The target is an acylphosphatase from Alphaproteobacteria, a small enzyme that hydrolyses acyl phosphates. The site comprises one face of a helix, a neighbouring strand and the adjoining loops.

Target sequence: MTHTLHLVIHGRVQGVGYRAWCADEAVSRGLSGFVRNRREGTVEAVISGPSEAVAAMLEACRSGPAHAHVERIEEALAEAPPAGTGFRVAATV

Starting nanobody (VHH) sequence: QVQLVESGGGLVQAGGSLRLSCAASGFTVSSKTMAWYRQAPGKEREWVAAIIRYNGALKYADSVKGRFTISRDNAKNTVYLQMNSLKPEDTAVYYCYVLSEDNYWGQGTQVTVSA

Modelled complex:
């Protein structure tokens, strides 16, 4: 069954390679979606795929890459899956 | 310019084997995370396997684990998908994918597995 989560990731998460790490992890788990920086300092991600892979990806996001320090993650179910099948690093908003 | 060209597809009986190749140009295969996807008639494109750029880790969908092996040959700048113990449900167009700032897909290679 496909799960789609919308994540807002707080902490020292910009400028530490978080987006590149996130994209690699998502593709390694067969997930669709995107990751981007937000101007307020957070990282936003939409991850979509099998529920087990989405759950594992969320847990991985709590750690992130070596130089990140994740303080908390806001998570919500998204109503619609992302368009397309790949995973992208999207423009900062 | 990034280009991915798949080859090695064909018709094979159930239980058989095929090796798919994805010849890359415009980048070095060891510098990027790469994956294989497939699309059966009337279905959405589904992820099959990936090789991760930073540690070379190999990942597989549950449906192909133990039967398919992704690999790369850096000297030939090529990624492979070795498919063993093929089943009719493996019938699909197989696409090579490279994770980058832009979306790059090959044009696909048809694999058909007959009963």
């Amino acid at each position: 069954m496909t799960h789609t989560l919308h994540l807002v990731i707080h902490g020292r998460v910009q400028g530490v390679g978080y987006r590149a790490w996130c994209a690699d992890e998502a593709v390694s788990r067969g997930l669709s979606g995107f990751v981007r920086n937000r101007r307020e300092g957070t990282v936003e991600a939409v991850i979509s795929g099998p529920s087990e892979a989405v759950a594992a990806m969320l847990e991985a996001c709590r750690s992130g890459p070596a130089h990140a320090h994740v303080e908390r993650i806001e998570e919500a179910l998204a109503e619609a899956p992302p368009a397309g099948t790949g995973f992208r690093v999207a423009a900062t908003v | 310019q990034v280009q991915l060209v798949e080859s090695g597809g064909g018709l094979v009986q159930a239980g058989g084997s095929l090796r798919l190749s994805c010849a890359a140009s415009g980048f070095t295969v060891s510098s990027k995370t790469m994956a294989w996807y497939r699309q059966a008639p009337g279905k959405e494109r589904e992820w099959v396997a990936a090789i991760i750029r930073y540690n070379g880790a190999l990942k597989y969908a549950d449906s192909v684990k133990g039967r398919f092996t992704i690999s790369r040959d850096n000297a030939k700048n090529t990624v492979y998908l070795q498919m063993n113990s093929l089943k009719p449900e493996d019938t699909a167009v197989y696409y090579c994918y490279v994770l980058s700032e832009d979306n790059y897909w090959g044009q696909g290679t048809q694999v058909t597995v007959s009963a």

All structures and binding outcomes here are computed rather than measured. Numbering is sequential along each chain and follows no antibody scheme. Each mutant is made from, and compared with, the best design so far, called the parent.

Initially, the binder's Thr33, Arg53 and Tyr54 meet Asp24 on the target helix, while its Trp47, Ile52, Lys59 and Leu99 gather around target Val27 and Ser28. Binder Arg45 and Tyr97 reach target Thr85 and Phe87, respectively.

## Mutant 1

Replacing lysine 32 with tyrosine is a step backward in predicted binding. This CDR1 lysine has no steady target contact and the mutant cannot be placed confidently, so contacts do not explain the loss.

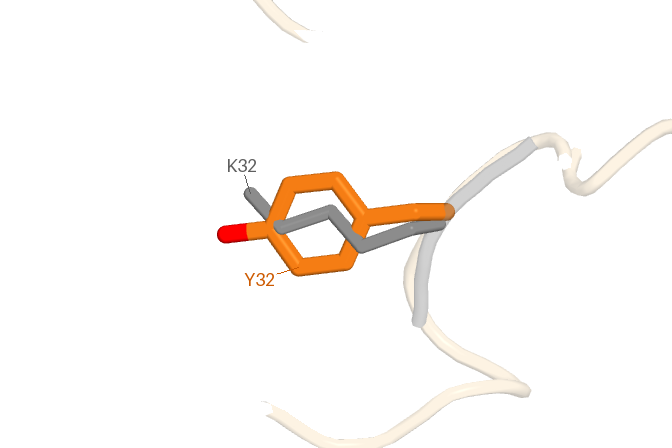
Lysine 32 (gray) to tyrosine (orange), overlaid on the parent's pose, with no target residue (blue in other close-ups) near enough to draw. Dashes in these pictures mark polar contacts in a single prediction; the text counts only contacts that most of the models share.

## Mutant 2

The mutant combining tyrosine 97 to threonine and aspartate 102 to glutamate, both in CDR3, shows far poorer predicted binding. No reliable pose emerges. In the parent, Tyr97 hydrogen-bonds to the backbone of target Phe87, while Asp102 has no steady contact. Threonine may be too short for that bond, though neither replacement is isolated.

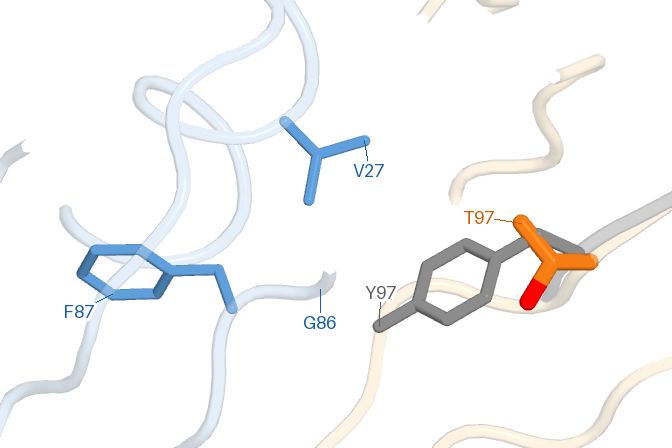
Tyrosine 97 to threonine, overlaid on the parent's pose, with target Val27, Gly86 and Phe87.

## Mutant 3

Versus the parent, the mutant with lysine 32 to tyrosine and glutamate 101 to aspartate is predicted to be the weaker binder. Glu101, in CDR3, only grazes target Arg88, and the mutant's placement is uncertain. Tyr32 is already unfavorable alone, so Asp101 need not be responsible.

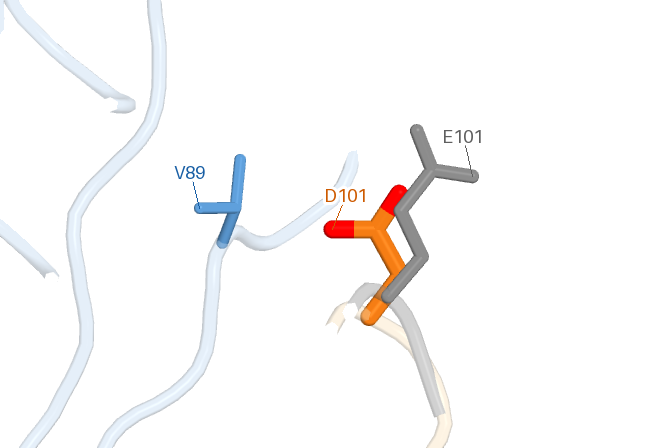
Glutamate 101 to aspartate, overlaid on the parent's pose, with target Val89.

## Mutant 4

Glutamate 101 to glutamine leaves predicted affinity about level. The neutral amide brushes target Val89 instead of Arg88, and binder Tyr97 gains contact with target Gly86. The charge here appears to matter little, and the starting design remains the parent.

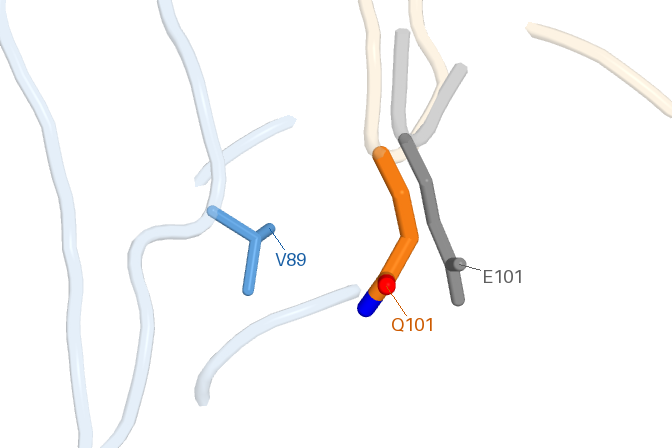
Glutamate 101 to glutamine, with target Val89.

## Mutant 5

Changing alanine 35 to glycine and arginine 53 to lysine is a large step backward in predicted binding. In the parent, Ala35 (CDR1) lightly touches target Val27, and Arg53 (CDR2) rests against target Asp24 in a salt bridge. The mutant has no dependable pose. Lysine keeps the charge without arginine's geometry, and glycine may loosen the backbone, so either could contribute.

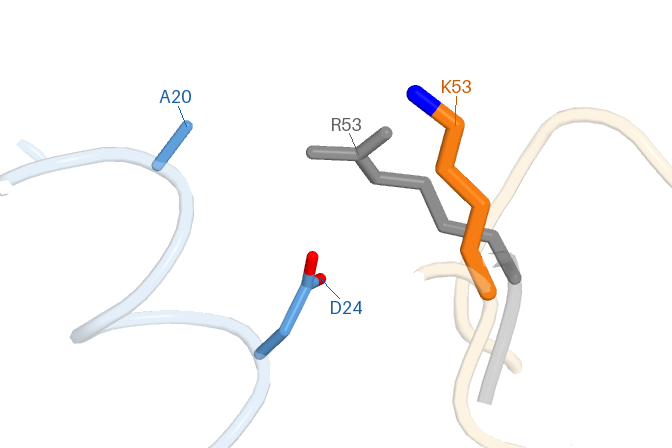
Arginine 53 to lysine, overlaid on the parent's pose, with target Ala20 and Asp24.

## Mutant 6

The lysine 59 to threonine mutant shows better predicted binding. This CDR2 position still lies against target Ser28 and now also hydrogen-bonds to its backbone. Binder Ala50 and Tyr97 gain contact with target Val27 and Gly86, respectively. A short hydroxyl side chain plausibly suits the helix end better than a long, flexible one. Thr59 is carried forward.

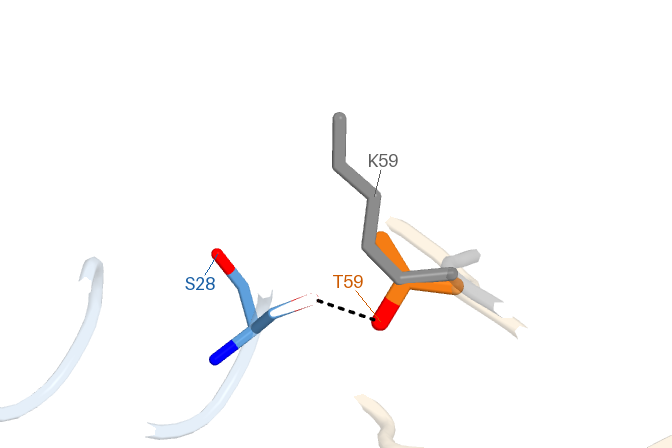
Lysine 59 to threonine, with target Ser28.

## Mutant 7

Against the new parent, the mutant with tyrosine 97 to arginine and leucine 99 to proline is predicted to bind far more weakly. The parent's Tyr97 engages target Gly86 and Phe87, and its Leu99 covers target Ala23 and Val27. The mutant cannot be positioned reliably. An interfacial charge or a proline-constrained CDR3 might be the cause.

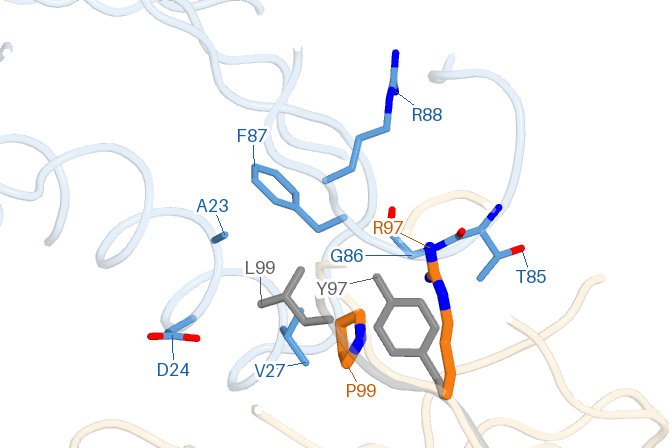
Tyrosine 97 to arginine and leucine 99 to proline, overlaid on the parent's pose, with target Ala23, Asp24, Val27 and Thr85 through Arg88.

## Mutant 8

Isoleucine 52 to glutamine brings a large gain in predicted affinity. In CDR2, isoleucine simply leans on target Ser28, whereas glutamine hydrogen-bonds to target Glu25 and Ser28 and touches Asp24. Binder Tyr97 gains contact with target Val27, while binder Tyr54 leaves target Asp24. The amide likely satisfies polar groups that a hydrocarbon cannot. Gln52 joins Thr59 in the parent.

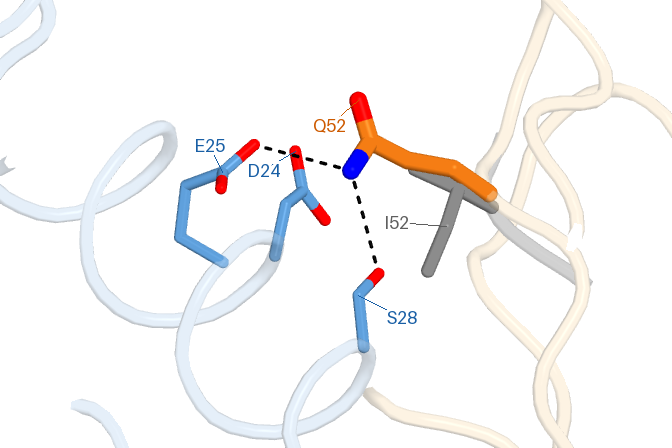
Isoleucine 52 to glutamine, with target Asp24, Glu25 and Ser28.

## Mutant 9

In predicted binding, arginine 53 to serine is a major setback. Serine scarcely reaches target Asp24, and the salt bridge disappears. Binder Gln52 and Leu99 also lose their packing against that aspartate, suggesting that arginine anchors the surrounding interface.

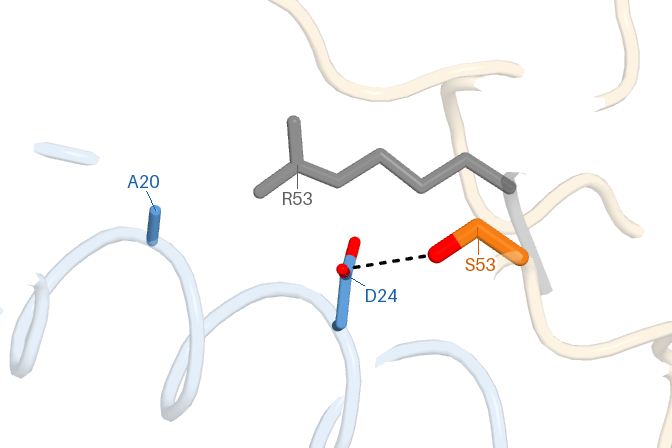
Arginine 53 to serine, with target Ala20 and Asp24.

## Mutant 10

The mutant pairing threonine 33 to serine with arginine 53 to histidine shows much poorer predicted binding. Both new residues hydrogen-bond to target Asp24, but the salt bridge is gone, as is the packing of Thr33 (CDR1) against target Val27. Hydrogen bonds apparently fail to compensate, though each replacement's share is unknown.

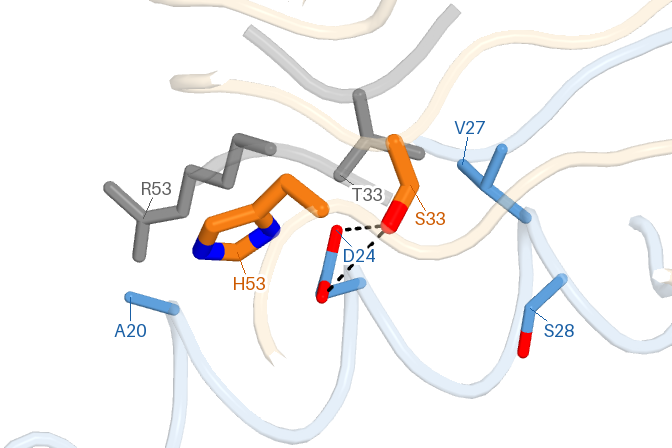
Threonine 33 to serine and arginine 53 to histidine, with target Ala20, Asp24, Val27 and Ser28.

## Mutant 11

Versus the parent, the threonine 33 to asparagine mutant is expected to be much the weaker binder. Asparagine still bonds to target Asp24 and touches Val27. However, binder Gln52 loses its bond to target Glu25, and binder Asp62 comes near the like charge of target Glu52. The cost may lie in disturbing other residues.

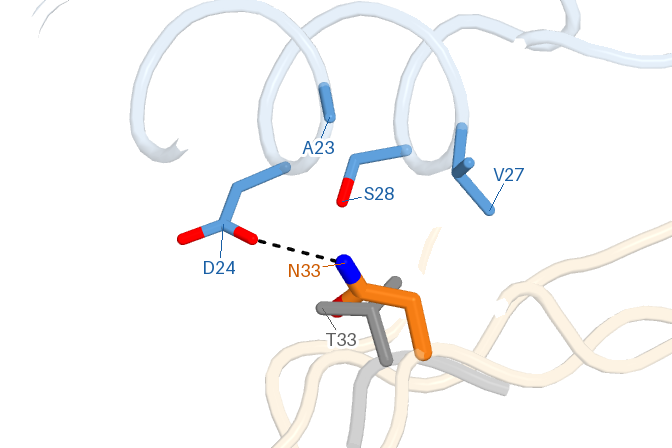
Threonine 33 to asparagine, with target Ala23, Asp24, Val27 and Ser28.

## Mutant 12

Arginine 53 to threonine causes a large loss of predicted affinity. The salt bridge to target Asp24 gives way to a glancing contact, and binder Trp47 and Leu99 lose some helix packing. Like serine, threonine presumably lacks the necessary reach and charge.

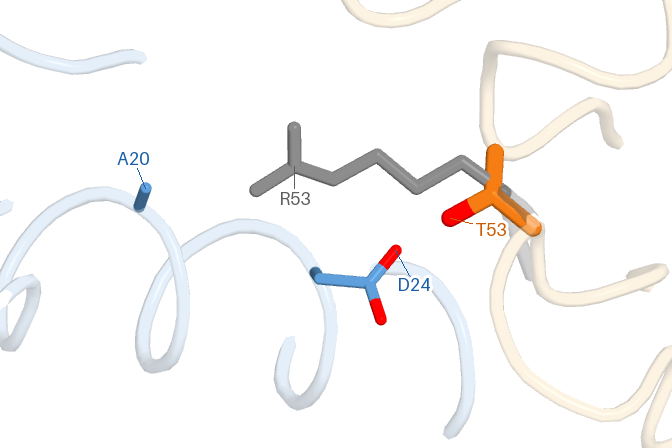
Arginine 53 to threonine, with target Ala20 and Asp24.

## Mutant 13

Alanine 50 to isoleucine is a large step backward in modelled binding. This CDR2 alanine already sits against target Val27, so a bulky, branched side chain may not fit. Without a trustworthy pose for the mutant, crowding remains an inference.

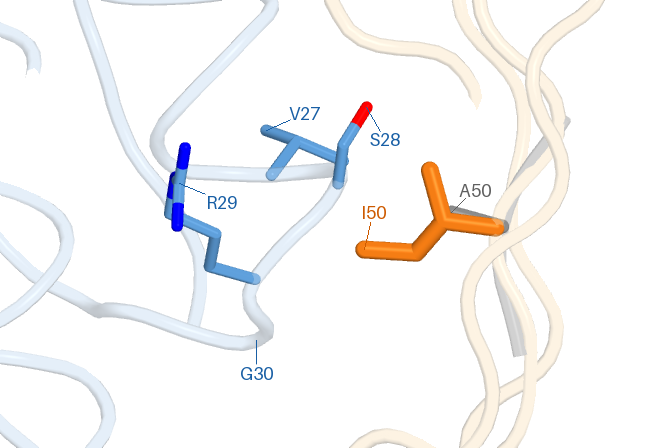
Alanine 50 to isoleucine, overlaid on the parent's pose, with target Val27, Ser28, Arg29 and Gly30.

## Mutant 14

The threonine 33 to arginine mutant shows far poorer predicted binding. Arginine trades threonine's hydrogen bond to target Asp24 for a salt bridge and bonds to the backbone of target Ala20. Yet the pose shifts, and binder Gln52 and Arg53 lose packing against the aspartate. The long side chain seems to win its contacts at its neighbours' expense.

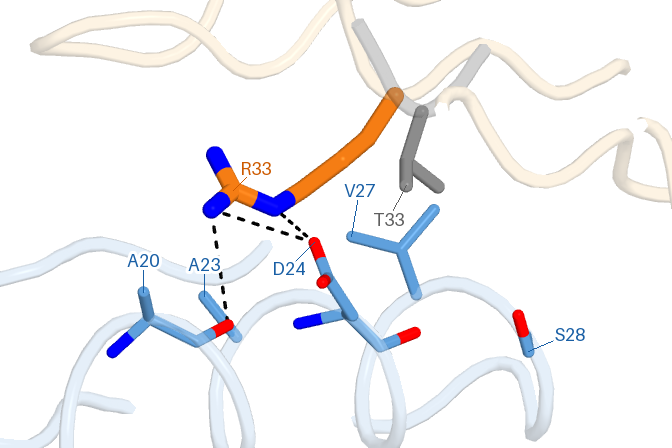
Threonine 33 to arginine, with target Ala20, Ala23, Asp24, Val27 and Ser28.

## Mutant 15

Versus the parent, the alanine 35 to proline mutant is predicted to be far weaker. Proline meets target Val27 more fully than alanine does, but binder Tyr97 loses that valine and binder Leu99 loses target Asp24. Lacking a backbone amide hydrogen, proline may distort the binder strand that carries it.

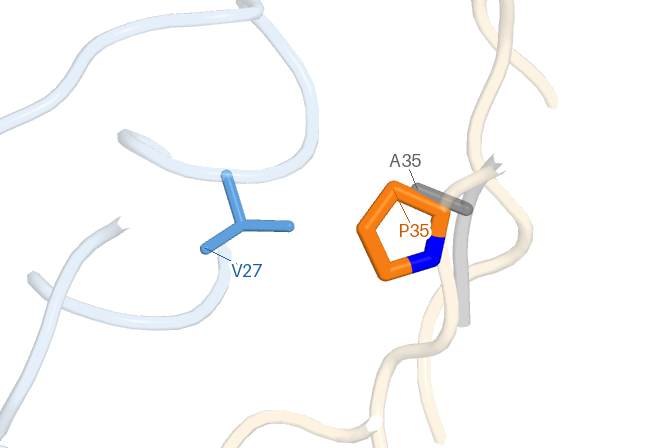
Alanine 35 to proline, with target Val27.

## Mutant 16

Leucine 99 to threonine with serine 100 to glycine yields a gain in predicted affinity. Thr99 gives up leucine's contacts with target Ala23 and Asp24, keeps Val27 and hydrogen-bonds to the backbone of Phe87. Where Ser100 had no steady contact, Gly100 forms a backbone-to-backbone bond with target Val89. Binder Asn103 also engages target Thr85 and Gly86. Together, the replacements appear to settle CDR3 along the target strand, and both are kept.

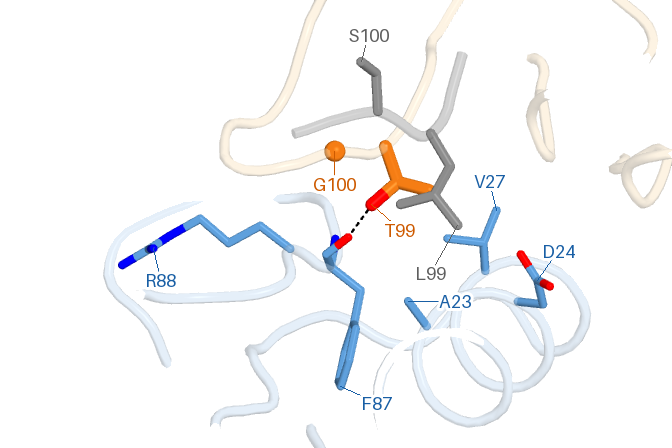
Leucine 99 to threonine and serine 100 to glycine, with target Ala23, Asp24, Val27, Phe87 and Arg88.

## The resulting design

Mutant 16, carrying Gln52, Thr59, Thr99 and Gly100, is the best overall and is predicted to bind far better than the starting design, with a confidently modelled interface.

Final sequence: QVQLVESGGGLVQAGGSLRLSCAASGFTVSSKTMAWYRQAPGKEREWVAAIQRYNGALTYADSVKGRFTISRDNAKNTVYLQMNSLKPEDTAVYYCYVTGEDNYWGQGTQVTVSA

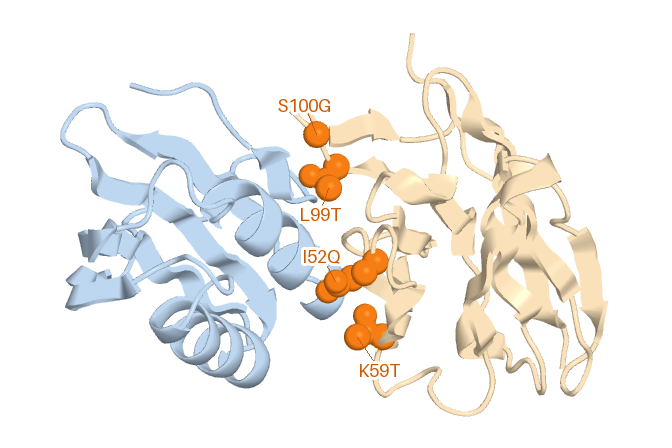
The final complex, with the target pale blue, the binder pale orange and side chains that differ from the start as orange spheres.

On the helix, the predictions favor polar partners of the right length: binder Arg53 for the salt bridge to target Asp24, a compact Thr33 beside it, the Gln52 amide for target Glu25 and Ser28, and Thr59 for that serine's backbone. Around target Val27, they favor a close fit, with small alanines at binder positions 35 and 50 alongside the aromatic Trp47 and Tyr97.

From target Thr85 to Val89, they favor hydrogen bonds to the backbone, supplied by binder Tyr97, Asn103 and the Thr99 and Gly100 pair. The binder's framework Tyr37, Arg45 and Trp105 also rest against target Thr85, although they, like Trp47, are never varied.

The predictions argue against short, neutral residues at binder position 53, larger ones at 33 or 50, proline at 35 and tyrosine at 32. They also disfavor new contacts that disrupt the network around target Asp24 and Val27 without adequate compensation.